# A nanobody against a bacterial flavin reductase-like protein

The target, a bacterial flavin reductase-like domain-containing protein: MHYQAGSDPRTLRDALGCFATGVTVVTTLDKAGRPVGLTANSFSSVSLDPPLILFCLARSSTNVDRFRQAEHFAINVLHIGQQPTSGVFARSQADRFQDVAWETWDTGAPILSGALASFECGTEQIVEAGDHLVIIGRVRRARFEPRRDPLLYFRGKYRRLHFS

The starting nanobody: QVQLQESGGGLVQAGGSLRLSCAASGSDYDFLNMDWDRQAPGKQRELVATIFNDGSTKYADSVKGRFTISRDNAKNTVYLQMNSLKPEDTAVYYCNANYLEANFGSGEYWGQGTQVTVSS

Here is the predicted structure of the unmutated complex.
Amino acid sequence: MHYQAGSDPRTLRDALGCFATGVTVVTTLDKAGRPVGLTANSFSSVSLDPPLILFCLARSSTNVDRFRQAEHFAINVLHIGQQPTSGVFARSQADRFQDVAWETWDTGAPILSGALASFECGTEQIVEAGDHLVIIGRVRRARFEPRRDPLLYFRGKYRRLHFS
Amino acid sequence: QVQLQESGGGLVQAGGSLRLSCAASGSDYDFLNMDWDRQAPGKQRELVATIFNDGSTKYADSVKGRFTISRDNAKNTVYLQMNSLKPEDTAVYYCNANYLEANFGSGEYWGQGTQVTVSS
């Protein structure tokens, strides 16, 4: 299957889906200090020195101004047992944080308890890129769980690791 | 494109039962969650029930013990079994689904709604 610019974007989405990812919840505080979170799988490492990571956020997101204005945010990588958490933060409304355990570290950005990994960041740079923002964070603190398998996503399906 | 089609609404007497269906088409992707919401006249839309991809469920307090959300993955369909219906359950019921958009964030899709009317 081939994608041509200006054609049906479904073909492009299917091509992008060939790249297997983890699943994350990206979190911050709004101006009133209330927790904000959203499910994403656009996470990437960027640099070790300085320690930089990124995620991408649709400009049409109801959360775009909250992240554009945030001084800090966190990225929480989900483990295989956290499929319901990925669903909780996918919905655009409701009190998402009432049913999910979370804590704070240095910045107030919510850190989801028991995540496979969490990265607490200061916002380093925001780049306008078509219909998305690229949000680069400088990692201030990170934690990971060495004995858990990731929640994986590939071609629109949840997947898990299989070791042969 | 993902499309959601509700069915099974109608008029029923208090104490009766209805089963709503929501059929999803246009994608073979796994949903992150599928929900039933409702909106009564003059009221805000409220979440009624959620089913997550792993089969776990959540319910609004007002329907716990009376409503059951379930799915049939072979038919790509989610159901809401509504028992012991009350006049207060009268509303338009909407199906909602969330999918992960091709290595970005979630996308949210809504059905057109189906009317449920419970007479006293």
């Amino acid at each position: 299957m081939h994608y041509q610019a200006g054609s049906d974007p479904r073909t492009l989405r299917d091509a992008l889906g060939c790249f297997a990812t983890g699943v994350t919840v990206v979190t911050t505080l709004d101006k009133a200090g209330r927790p904000v979170g959203l499910t994403a799988n656009s996470f990437s490492s960027v640099s070790l020195d300085p320690p930089l990571i990124l995620f991408c956020l649709a400009r049409s997101s109801t959360n775009v101004d909250r992240f554009r204005q945030a001084e800090h945010f966190a990225i929480n990588v989900l483990h295989i047992g956290q499929q319901p958490t990925s669903g909780v933060f996918a919905r655009s409304q409701a009190d998402r944080f009432q049913d999910v355990a979370w804590e704070t570290w240095d910045t107030g950005a919510p850190i989801l308890s028991g995540a496979l990994a969490s990265f607490e960041c200061g916002t380093e740079q925001i780049v306008e890129a078509g219909d998305h923002l690229v949000i680069i964070g400088r990692v201030r603190r990170a934690r990971f769980e060495p004995r858990r398998d990731p929640l994986l996503y590939f071609r629109g399906k949840y997947r898990r690791l299989h070791f042969s | 494109q993902v499309q959601l089609q509700e069915s099974g609404g109608g008029l029923v007497q208090a104490g009766g039962s209805l089963r709503l269906s929501c059929a999803a088409s246009g994608s073979d992707y796994d949903f992150l969650n599928m929900d039933w919401d409702r909106q009564a006249p003059g009221k805000q839309r409220e979440l009624v029930a959620t089913i997550f991809n792993d089969g776990s469920t959540k319910y609004a307090d007002s329907v716990k013990g009376r409503f059951t959300i379930s799915r049939d993955n072979a038919k790509n369909t989610v159901y809401l079994q509504m028992n012991s219906l009350k006049p207060e359950d009268t509303a338009v019921y909407y199906c909602n689904a969330n999918y992960l958009e091709a290595n970005f964030g979630s996308g949210e899709y809504w059905g057109q709604g189906t009317q449920v009317t419970v007479s006293s």

The binder's CDR1 loop lies along target residues Arg155 to Tyr158, CDR2 rests on the helix around Gln83 and Gly87, and CDR3 reaches toward Leu16, Asn41 and His132. Numbering runs sequentially along each chain, without an antibody scheme. All structures and binding outcomes here are a model's predictions, and none is measured.

## CDR3 and its neighboring loops

What happens on changing serine 106 to phenylalanine, where the binder's serine touches target Ala90 and hydrogen-bonds to its backbone? The mutant is predicted to bind worse than the start. The ring still meets Ala90, but the hydrogen bond is gone, as is one from binder Asn103 to target Asn41. A small hydroxyl probably suits this spot better.

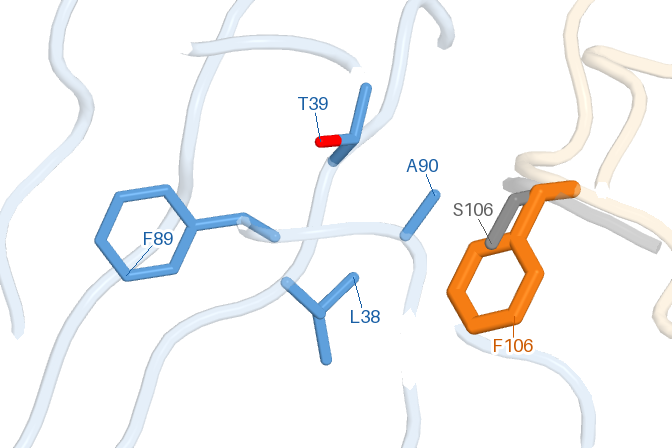
Serine 106 to phenylalanine near target Thr39, Phe89 and Ala90, with the old side chain gray, the new one orange and the target blue. In every panel, a dashed line is a polar contact in that particular model; the text counts only contacts that most of the models share.

What about asparagine 53 to arginine with glutamate 101 to arginine? The asparagine rests on target Tyr158, and the glutamate grazes target Arg13. By the model, this mutant is far less likely to bind, and it has no reliable placement. Added positive charge may be unwelcome on an arginine-rich surface, though neither change is tested alone.

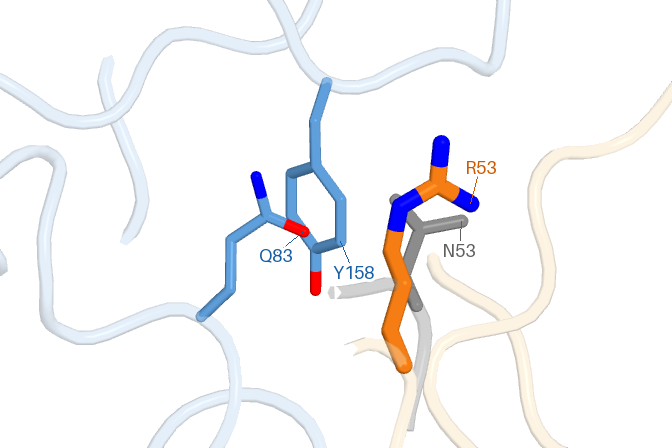
Asparagine 53 to arginine, with target Gln83 and Tyr158.

Does it help to shorten glutamate 101 to aspartate, beside that same Arg13? The result is a poorer predicted binder. Aspartate forms a salt bridge with Arg13, but binder Asn103 loses its backbone hydrogen bond to target Asn41. The shorter acid may reach its partner at the loop's expense.

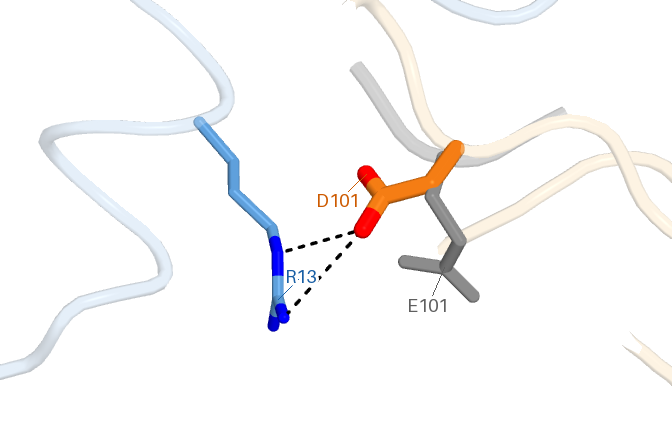
Glutamate 101 to aspartate, with target Arg13.

How does leucine 32 to proline fare with asparagine 53 to glycine? Both original residues lie against target Tyr158, and the leucine also touches Ala90. The pair is predicted to bind worse. Proline keeps the leucine's partners, while glycine leaves Tyr158 and only brushes target Gln83. The missing side chain or altered backbone flexibility could be responsible.

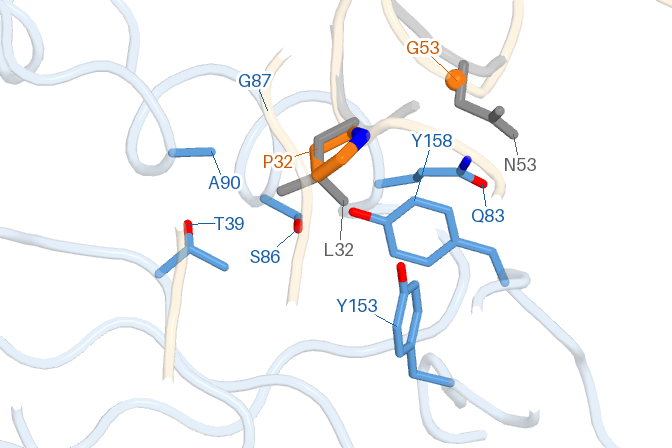
Leucine 32 to proline and asparagine 53 to glycine, with target Gln83, Ala90 and Tyr158.

What follows from alanine 102 to proline and phenylalanine 104 to leucine? The alanine skims target Arg13 and Leu16, while the phenylalanine contacts Leu16 and His132 and bonds to Asn41 through its backbone. The model finds binding less likely. Proline settles against Arg13, Leu16 and Gly17, and the leucine keeps His132 but misses Leu16. It may fill this space less well than a ring.

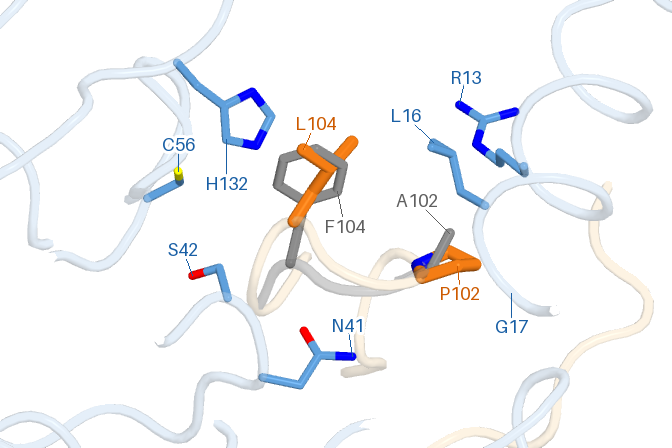
Phenylalanine 104 to leucine and alanine 102 to proline, with target Arg13, Leu16, Asn41 and His132.

What of phenylalanine 104 to isoleucine, together with phenylalanine 52 to isoleucine, whose original ring covers target Pro84, Gly87 and Val88? Predicted binding is worse. Ile52 hardly reaches the target, and Ile104 retains only target His132. The binder shifts, and CDR1 loses hydrogen bonds to target Gly156 and Lys157, suggesting that one or both rings help seat it.

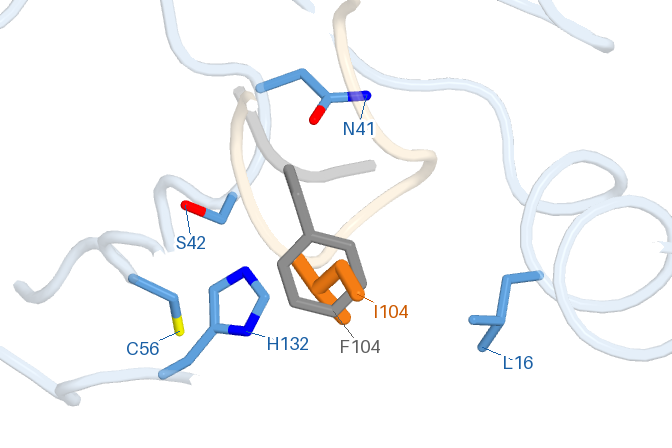
Phenylalanine 104 to isoleucine, with target Leu16, Asn41 and His132.

## CDR1, CDR2 and the nearby target surface

What does tyrosine 29 to aspartate do, given that the tyrosine hydrogen-bonds to target Asp14 and leans on Arg155 and Gly156? This mutant is predicted to bind better and becomes the best design so far. Aspartate keeps Gly156 and forms a salt bridge with target Arg10, while binder Leu32 and Asn53 gain backbone hydrogen bonds to target Gln83. An acid plausibly complements the arginines here.

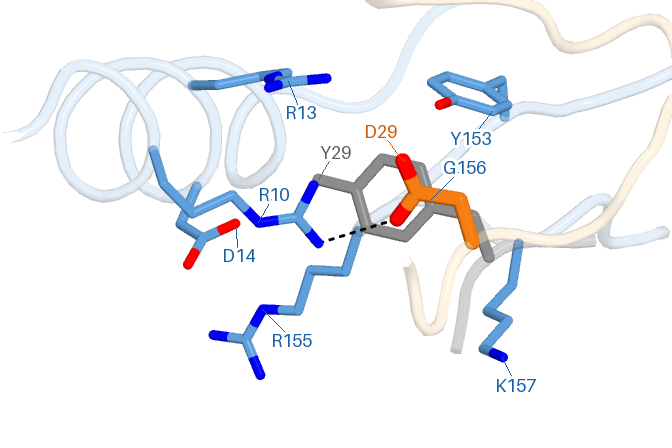
Tyrosine 29 to aspartate, with target Arg10, Asp14, Arg155 and Gly156.

With Asp29 carried forward, how do phenylalanine 52 to threonine and serine 56 to glutamate compare? The ring spans target Pro84, Gly87 and Val88, and the serine just reaches Pro84. They make a poorer predicted binder. Glutamate contacts Pro84, but threonine keeps only Gly87, and the newly gained bonds to target Gln83 disappear. Again, a smaller residue seems to cover the helix poorly.

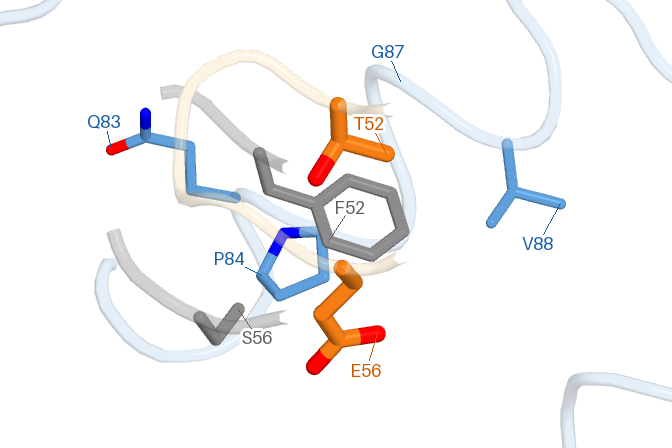
Phenylalanine 52 to threonine and serine 56 to glutamate, with target Pro84, Gly87 and Val88.

What is the effect of aspartate 30 to leucine? The aspartate forms a salt bridge with target Lys157 and hydrogen-bonds to the backbone of Gly156 and Tyr158. The mutant is far less likely to bind, by the model. Leucine merely touches Lys157, and binder Asp28 and Asp29 lose contacts too. A hydrocarbon of similar size apparently cannot replace the acid that holds this loop.

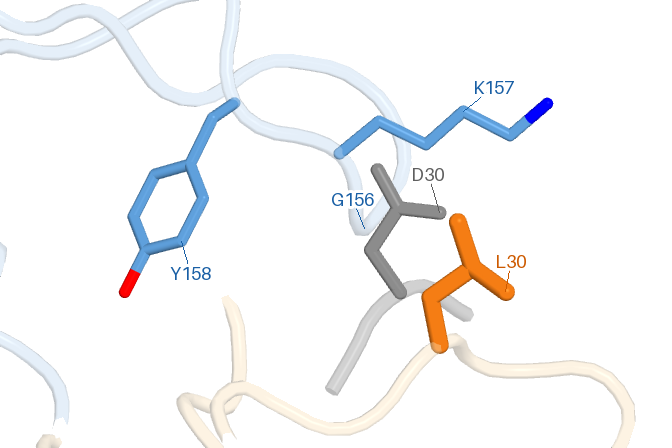
Aspartate 30 to leucine, with target Gly156, Lys157 and Tyr158.

And aspartate 30 to glutamate, paired with glycine 105 to glutamine in CDR3, where the glycine scarcely meets target Thr39? Predicted binding improves, and both changes enter the best design so far. Glutamate preserves the hydrogen bonds and moves its salt bridge to target Arg159. Glutamine lies against target Leu38, Ala40 and Ala58 and bonds to the Ala58 backbone, while binder Phe104 gains backbone bonds to target Asn41 and Ser42. Either change, or both, may supply the gain.

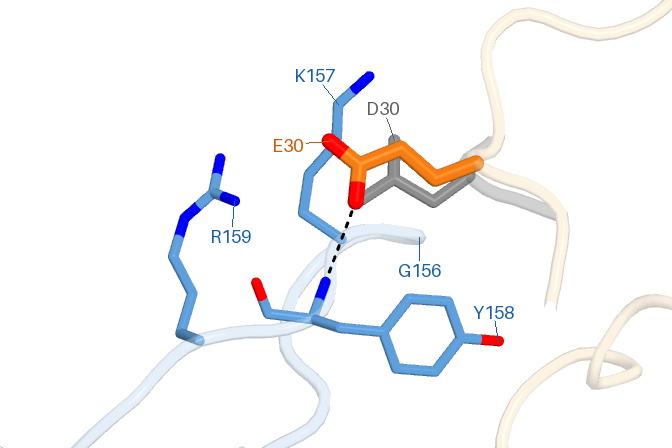
Aspartate 30 to glutamate, with target Gly156, Lys157, Tyr158 and Arg159.

## The tip of CDR3

How does this design respond to alanine 102 to proline with asparagine 103 to histidine? The alanine now touches target Arg13, and the asparagine bonds to the backbone of Leu16 and Phe19. It is predicted to bind worse. Proline keeps Arg13, and histidine keeps those bonds while nestling against both residues. However, binder Leu32 and Asn53 lose their bonds to target Gln83, so local gains may carry a distant cost.

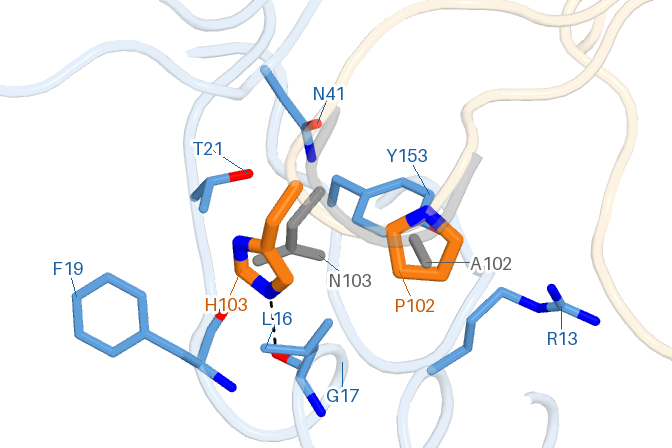
Asparagine 103 to histidine and alanine 102 to proline, with target Arg13, Leu16, Phe19 and Asn41.

What does alanine 102 to proline do alone, at that Arg13 contact? It gives a much poorer predicted binder than the best design so far. Proline touches target Tyr153 instead, and the Gln83 bonds vanish again. Its rigid backbone may misposition the loop, a penalty that His103 appears to soften in the previous mutant.

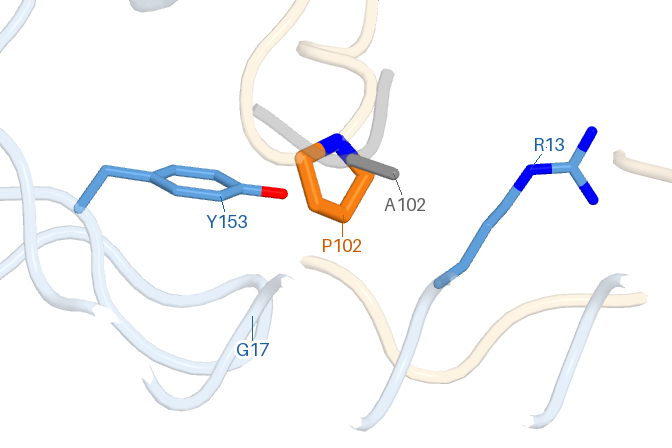
Alanine 102 to proline, with target Arg13, Gly17 and Tyr153.

Suppose asparagine 103 to histidine comes with asparagine 33 to alanine, a CDR1 position resting on target Gly87? Binding becomes less likely, by the model. Histidine makes the same contacts as before and alanine still meets Gly87, but the binder loses its salt bridge to target Arg159 and bonds to Gln83. Asn33 may support CDR1 in ways its own contact does not reveal.

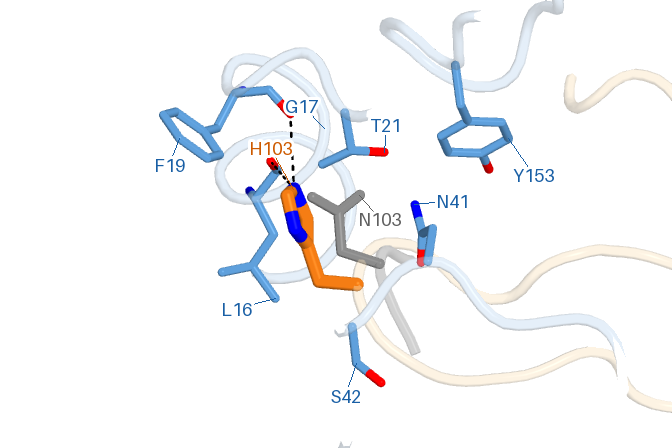
Asparagine 103 to histidine, with target Leu16, Phe19 and Asn41.

What if asparagine 103 to histidine is joined by glycine 107 to valine, at a position with no consistent target contact? This mutant is a better predicted binder, and both changes are kept. Histidine retains the bonds to target Leu16 and Phe19, touches both along with Thr21, and bonds through its backbone to Asn41. Valine makes no steady contact but might stiffen the loop. Since His103 also appears in poorer mutants, it cannot take sole credit.

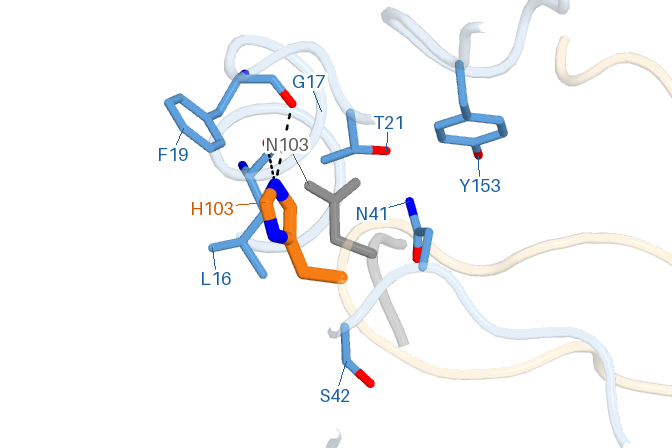
Asparagine 103 to histidine, with target Leu16, Phe19, Thr21 and Asn41.

How do glutamate 101 to histidine and glutamine 105 to leucine fare? The glutamate now has a salt bridge with target Arg13, and the glutamine bonds to the Ala58 backbone. The mutant is predicted to bind far worse. Histidine only grazes Arg13, and leucine touches target Leu38, Ala40 and Leu57 but cannot make the side-chain bond. Binder Glu30 also loses target Arg159. The lost polar interactions probably matter, though their shares are unknown.

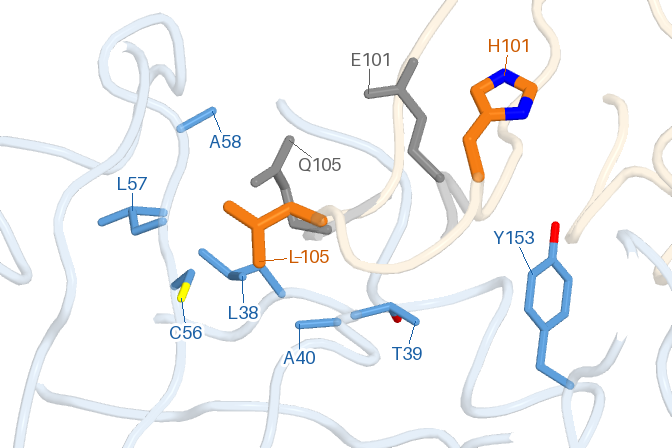
Glutamine 105 to leucine and glutamate 101 to histidine, with target Leu38, Ala40, Leu57 and Ala58.

## The whole interface

The best design overall carries Asp29, Glu30, His103, Gln105 and Val107, and is predicted to bind far better than the start, with a confidently modelled interface.

Its sequence: QVQLQESGGGLVQAGGSLRLSCAASGSDDEFLNMDWDRQAPGKQRELVATIFNDGSTKYADSVKGRFTISRDNAKNTVYLQMNSLKPEDTAVYYCNANYLEAHFQSVEYWGQGTQVTVSS

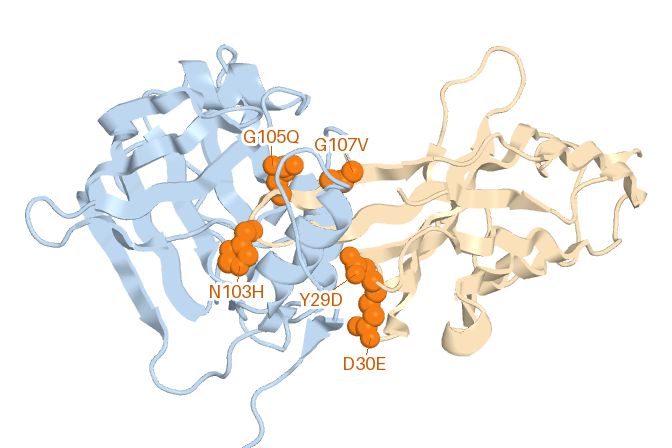
The final complex, with the target pale blue, the binder pale orange and side chains that differ from the start as orange spheres.

The predictions favor acids facing this target's basic residues. Binder position 30 needs one near target Lys157 and Arg159, and position 101 does best with glutamate beside Arg13. Aspartate is favored at 29, although its bridge to target Arg10 does not persist in the final model. Binder Asp35 and Asp37 pair with target Arg91, but are untested.

They also favor aromatic rings at binder 52, over the target's Pro84 to Val88 stretch, and at 104, between target Leu16 and His132. Ser106, Gln105 and His103 (in company with Val107) supply side chains that hydrogen-bond to the target's backbone, and the better designs keep Leu32 and Asn53 bonded to target Gln83.

The predictions argue against proline at 102, hydrophobic replacements at 30 or 106 and, from paired changes only, smaller residues at 52 or 104, leucine at 105 and added arginines. A new local contact often fails to pay when bonds elsewhere in the interface are lost.